# Minibinder design against GrdX

The target was the GrdX protein from Bacillota.

Target sequence: MKKLQIVTNNPKFIGYHNFLIDFNEDGFLDVLYRVRNLIHKNYKILTHPLYGNITPTTTLYRSIVVEKVNYLDMESVYLIEDSIQKVERIIKLEKHRIFPDSIKEDLEFIDYTLIKETLDQIL

Starting binder: DEEEEEEELFRRFLRFTKKNPTASRLFRSLLRVFAFENGEEVKDFDEDDEDDLDFMEEAFKEFPDFFLFLMSLQ

Structure prediction before any mutation:
């Protein structure tokens, strides 16, 4: 039986009991760093770290699905490092923005729904 | 020719969202985010309003990969 884990900073996943949820109130980059650490503990990425980015400037929420394996998955290593490099560059260039609660809710919904629909296609 | 093809694709997308509640809600959420990002009024956009429809088409053209994903939903 495959054991999938969702690494996320999106509170909409709290209480989502179909999978293991690795939730923390941290930033987009912090989610990528957590996934990188898991890859070196033999997890592989199932969803592209930058899949479904819709904002040209800022996204607050990111959810990444990983699967426990018995090896270091080099494709996941390349993917997460490339993704981290891209996001680090973007964050250095972006202005700080304050998001209204309603916009945060929209961003949470978009991230959650994209992952949920992707999982329904995989499973 | 290309403009006509893009308008037809947008019209097909609008018809699709009327039949798919998840795609409709995702599109509405994206529209609010896009309006906020552009400093425009954040509201529930009305496809029967000419100015709102123009804005919706602008968002559709800005995020082609996102809308292709939406059209893949069942």

All structures and binding outcomes described here came from computational models, and none was measured.

## Step 1: L26Y, R32F, F63V

L26Y, R32F and F63V made the modelled interaction far weaker. Binder Leu26 had rested against target Phe109, Ile110 and Thr113, Arg32 had paired with target Asp106, and Phe63 had met target Ile54 and Pro56. The variant could not be placed reliably, so the cause was unclear, although phenylalanine cannot replace a salt bridge.

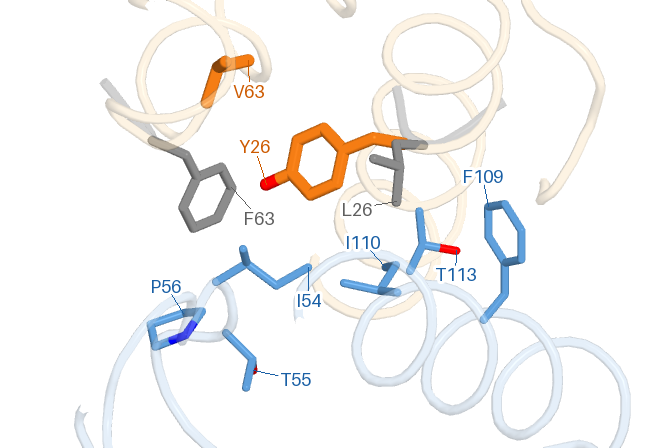
L26Y and F63V overlaid on the earlier pose near target Ile54, Pro56, Phe109 and Ile110, with old side chains gray, new ones orange and target residues blue. Throughout, dashed lines are the polar contacts of just the one model drawn; the text follows the consensus of the predictions, so the two can differ.

## Step 2: F36I, L73A

F36I with L73A was expected to reduce affinity sharply. In the binder's second helix, Phe36 had covered target Phe99, Pro100 and Ile103, whereas the shorter isoleucine reached only Pro100. Binder residue 73 moved from target Glu117 to Gln121, and binder Glu37 lost its salt bridge to target Arg97.

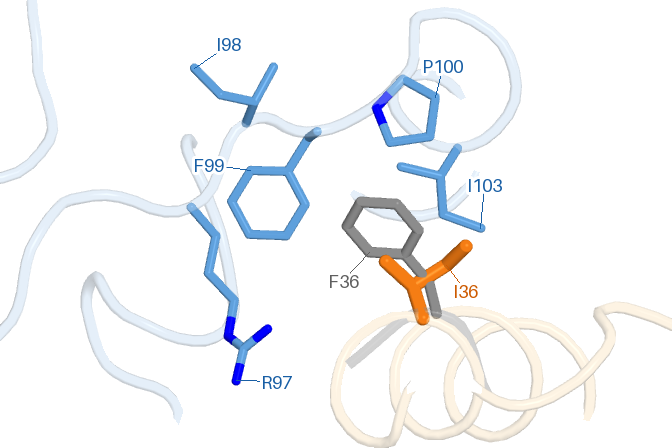
F36I beside target Phe99, Pro100 and Ile103.

## Step 3: V33A, F36L, V42D

With V33A, F36L and V42D, the modelled interaction became much weaker. Binder residue 33 traded target Leu107 for Thr58. Binder Leu36 gained a backbone hydrogen bond to target Arg97 but left Ile103, as did the now charged binder residue 42. Uncovering these hydrophobic residues probably hurt.

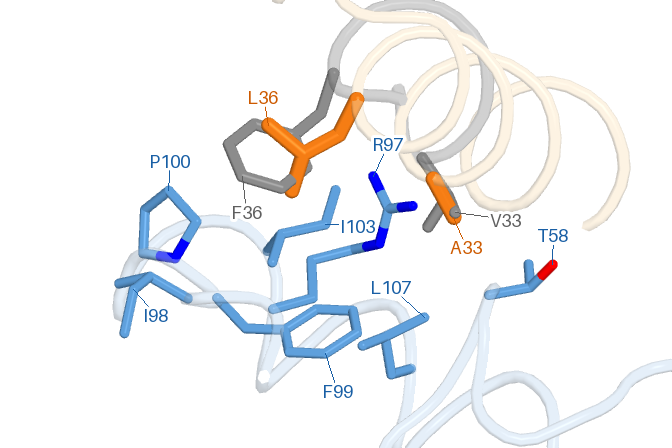
F36L and V33A near target Thr58, Phe99, Ile103 and Leu107.

## Step 4: L30F, L73I

L30F and L73I strengthened the modelled interaction, and this variant became the incumbent. Both binder positions kept their target partners, Ile54 for residue 30 and Glu117 for residue 73, while binder Ser72 gained a hydrogen bond to target Gln121. The larger ring may have filled the interface better, but neither change was tested alone.

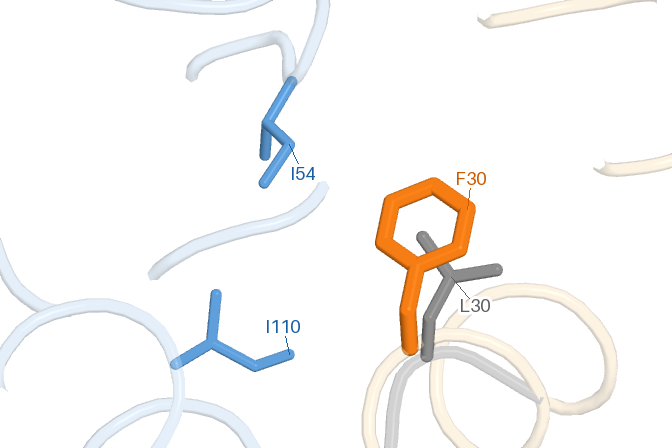
L30F beside target Ile54 and Ile110.

## Step 5: F36W, S72Q

F36W and S72Q left predicted affinity about level, so the incumbent stayed. Binder Trp36 covered the same target residues as phenylalanine, suggesting room for a bigger ring. Binder Gln72 only grazed target Gln121, where serine had formed a hydrogen bond.

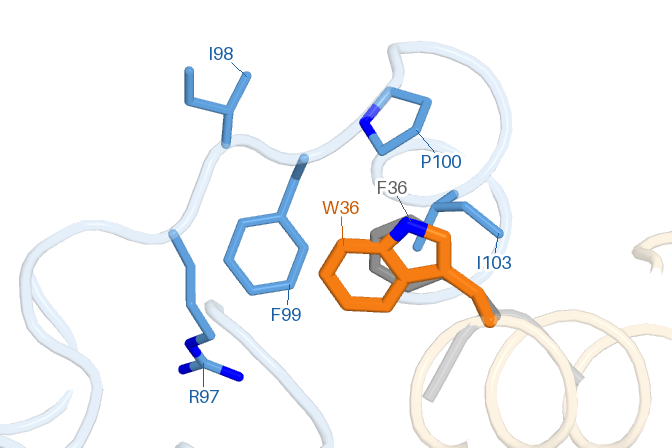
F36W beside target Phe99, Pro100 and Ile103.

## Step 6: V33H, E37Y, D65H

A large drop in affinity was expected from V33H, E37Y and D65H. Binder His33 kept target Leu107 and added a hydrogen bond to the Thr58 backbone. Binder Tyr37 lay against target Arg97 without glutamate's salt bridge, and His65 had no lasting partner. The lost charge pair was a doubtful sole cause, as step 13 later showed.

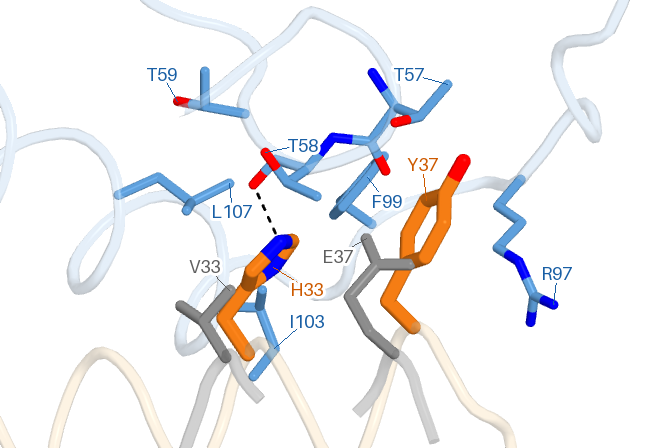
V33H and E37Y near target Thr57, Thr58, Arg97 and Leu107.

## Step 7: F30W, R32K

The modelled interaction got weaker with F30W and R32K. Binder Trp30 reached target Ile110 as well as Ile54. Binder Lys32 still touched target Asp106 but formed no salt bridge, so keeping the positive charge did not preserve arginine's pairing.

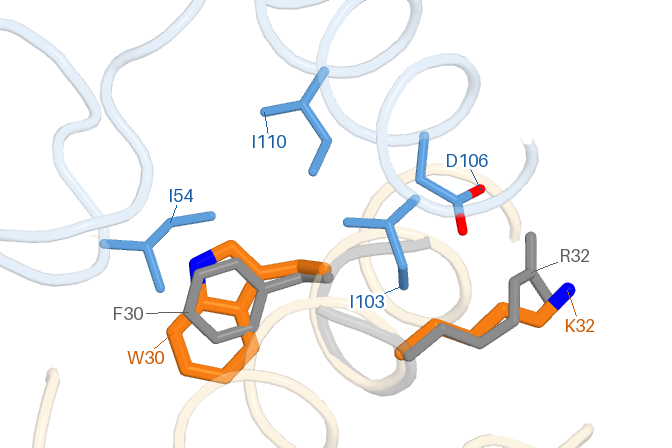
R32K and F30W near target Ile54, Asp106 and Ile110.

## Step 8: F63Y, D65K, F66Y

F63Y, D65K and F66Y were expected to reduce affinity. Binder residue 63 shifted from target Asn53 to Ile54, and residue 65 lost its faint touch on Asn53. In the binder's fourth helix, Tyr66 kept target Ile54 and Leu114 and added Gly52. These contacts did not clearly explain the decline.

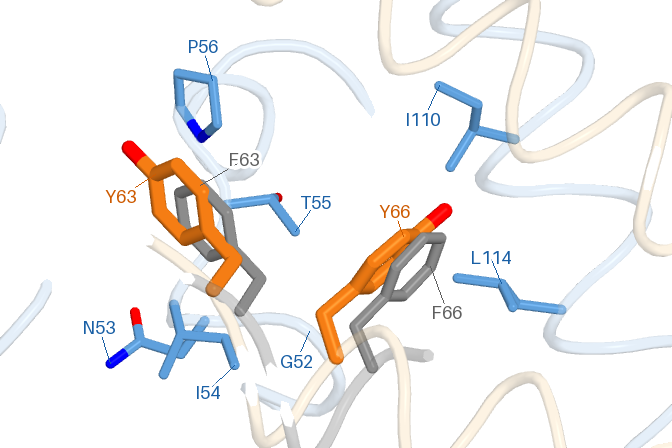
F66Y and F63Y near target Gly52, Asn53, Ile54 and Leu114.

## Step 9: F30M, F36L

F30M and F36L weakened the modelled interaction. Binder Met30 kept target Ile54 and added Ile110, while Leu36 retained Phe99, Pro100 and Ile103 on the target. Since neither lost a partner, flat aromatic rings may simply have fitted these surfaces more snugly.

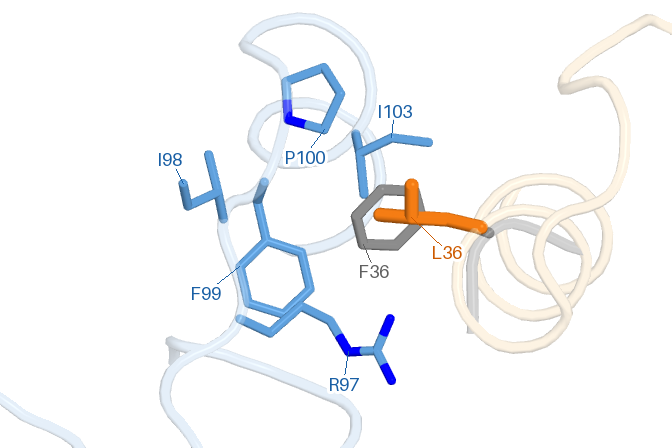
F36L beside target Phe99, Pro100 and Ile103.

## Step 10: S29G, R32E, F66R

S29G, R32E and F66R were expected to reduce affinity greatly, and no dependable complex emerged. Glycine removed binder Ser29's hydrogen bond to target Asp106, and glutamate put a like charge beside that aspartate. Binder Arg66 brought charge to a site that had faced hydrophobic target Ile54 and Leu114. Any of these could have contributed.

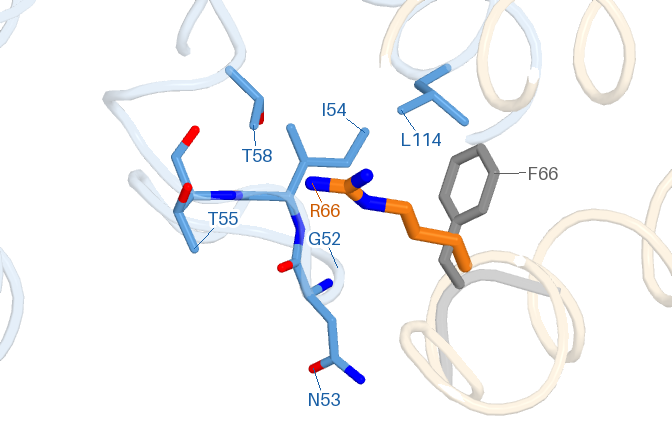
F66R overlaid on the earlier pose near target Ile54 and Leu114.

## Step 11: S29R, F36W, F69T

S29R, F36W and F69T were expected to enhance affinity, and all were carried forward in the new incumbent. Binder Arg29 replaced serine's hydrogen bond to target Asp106 with a salt bridge and lay along Phe109 and Ile110, suiting a spot where charge bordered hydrophobic surface. Binder Trp36 added target Arg97 to its partners. Binder Thr69 largely gave up phenylalanine's contact with target Leu114 and Glu117, while binder Leu26 picked up Leu114. Arg29 was a plausible contributor, but no variant isolated it.

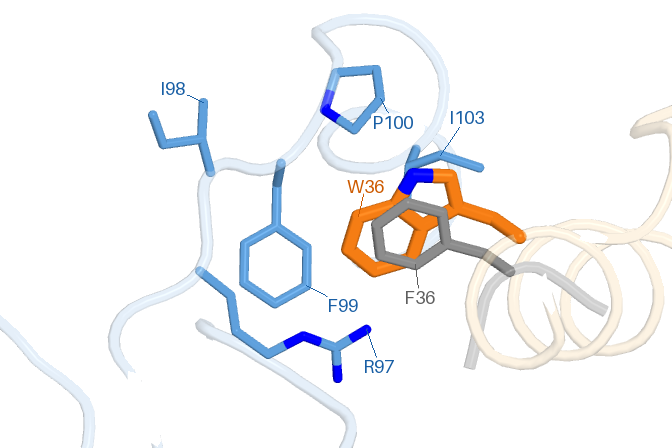
F36W beside target Arg97, Phe99, Pro100 and Ile103.

## Step 12: L26Y, S72F, Q74N

After L26Y, S72F and Q74N, the modelled interaction was far weaker. Binder Tyr26 kept target Ile110 and Thr113 but lost Phe109 and Leu114, suggesting a poorer fit than leucine. Binder residue 72 lost its backbone hydrogen bond to target Gln121, and residue 74 remained marginal.

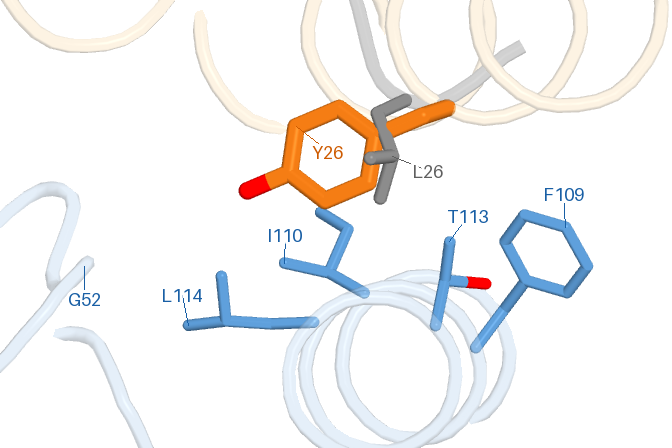
L26Y near target Phe109, Ile110, Thr113 and Leu114.

## Step 13: T22I, E37V

T22I and E37V made little difference to predicted affinity and were not kept. Binder residue 22 still touched target Glu117. Binder Val37 exchanged the salt bridge with target Arg97 for contact with Thr58, so that bridge appeared dispensable here.

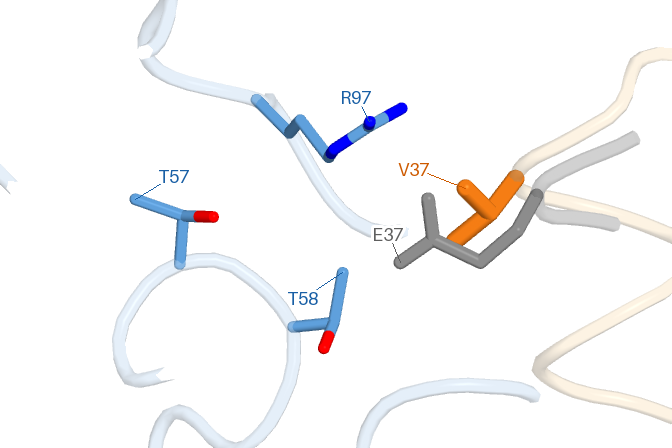
E37V near target Thr58 and Arg97.

## Step 14: W36I, T69K

W36I with T69K gave a weaker modelled interaction. Binder Ile36 held target Pro100 and Ile103 but lost Arg97 and Phe99, again covering less than an aromatic ring. Binder Lys69 gained a hydrogen bond to target Thr118, which apparently did not compensate.

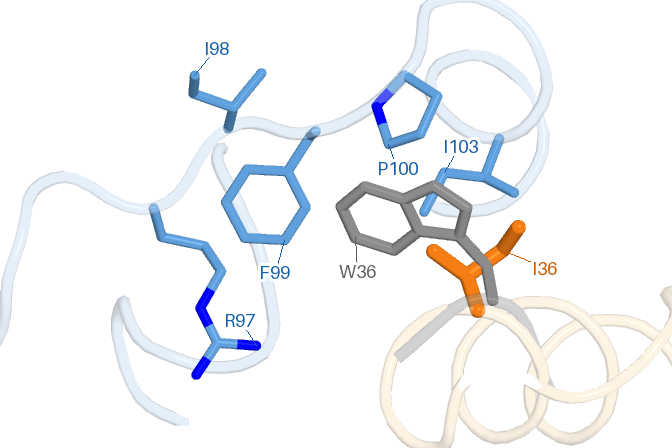
W36I near target Arg97, Phe99, Pro100 and Ile103.

## Step 15: R29Y, V33A

R29Y and V33A were expected to reduce affinity steeply. Binder Tyr29 kept arginine's neighbours but could not form its salt bridge to target Asp106. Binder Ala33 still met target Leu107, and Trp36 slipped off target Ile103. Both the lost charge and the smaller side chain may have mattered.

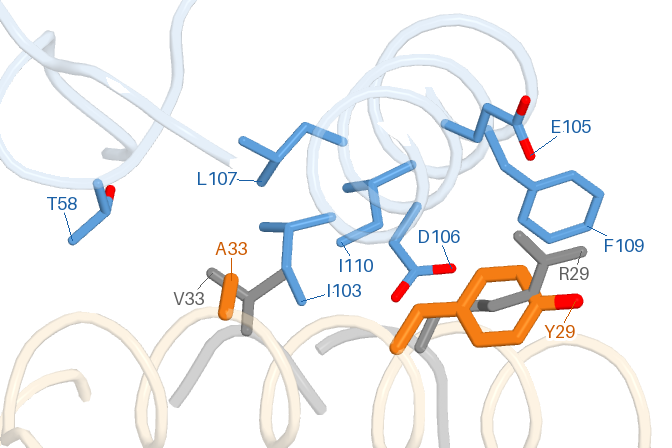
R29Y and V33A near target Asp106, Leu107, Phe109 and Ile110.

## Step 16: R29Y, R32N, F66M

The modelled interaction weakened drastically with R29Y, R32N and F66M, and the binder's placement was uncertain. The changes removed both arginines that had paired with target Asp106, along with the ring against target Ile54 and Ile110. Leaving the aspartate without a positive partner was a possible cause.

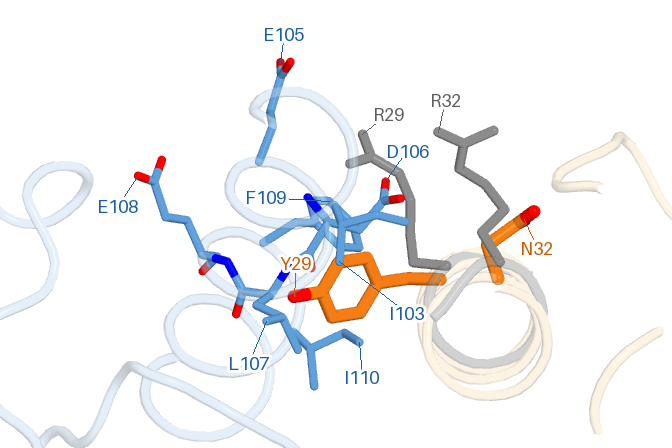
R29Y and R32N overlaid on the earlier pose near target Asp106, Phe109 and Ile110.

## Step 17: R32S, F66W

With R32S and F66W, predicted affinity was roughly unchanged, and the incumbent remained. The binder shifted, and its Ser32 only brushed target Ile103 and Asp106. Binder Trp66 left target Ile54 and Ile110 for Thr47, His48, Tyr51 and Thr118, forming a backbone hydrogen bond with Tyr51. These contacts may have offset the lost salt bridge, with binder Arg29 still present.

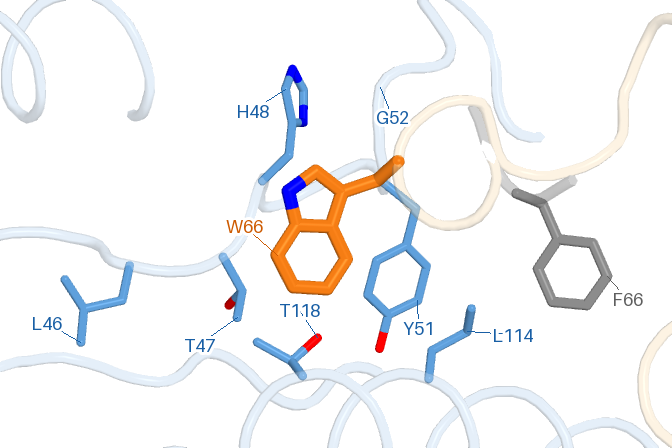
F66W near target Thr47, His48, Tyr51 and Thr118, with the old binder overlaid on the new pose.

## The final design

The best design came from step 11 and carried S29R, L30F, F36W, F69T and L73I. Its interface was confidently modelled, and it was expected to bind more strongly than the starting binder.

Final binder: DEEEEEEELFRRFLRFTKKNPTASRLFRRFLRVFAWENGEEVKDFDEDDEDDLDFMEEAFKEFPDFFLTLMSIQ

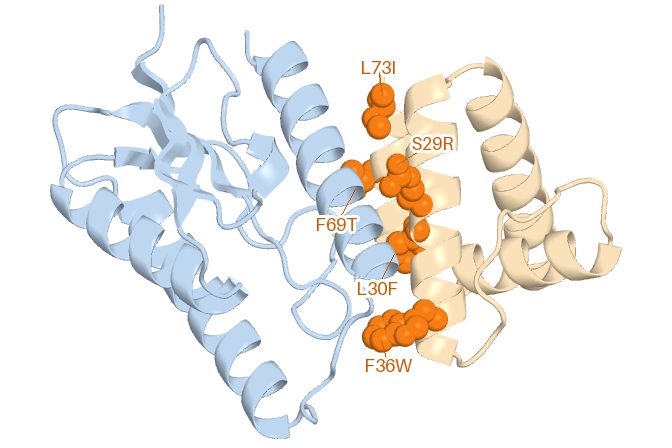
The final complex, with the target pale blue, the binder pale orange and side chains that differ from the start as orange spheres.

## What the target wanted from a binder

The predictions favored arginines at binder positions 29 and 32, both paired with target Asp106. Around them, they favored hydrophobic cover: Leu26 and Phe30 by target Ile110, Val33 on Leu107, phenylalanine or tryptophan at 36 over Phe99, Pro100 and Ile103, and Phe66 against Ile54. Binder positions 22 and 37 appeared more forgiving.

They disfavored variants with tyrosine at binder position 26 or 29, alanine at 33, or leucine or isoleucine at 36. Replacing binder Arg32 was tolerated only with Arg29 present and the pose shifted. Because changes always came in groups, these preferences remained inferences.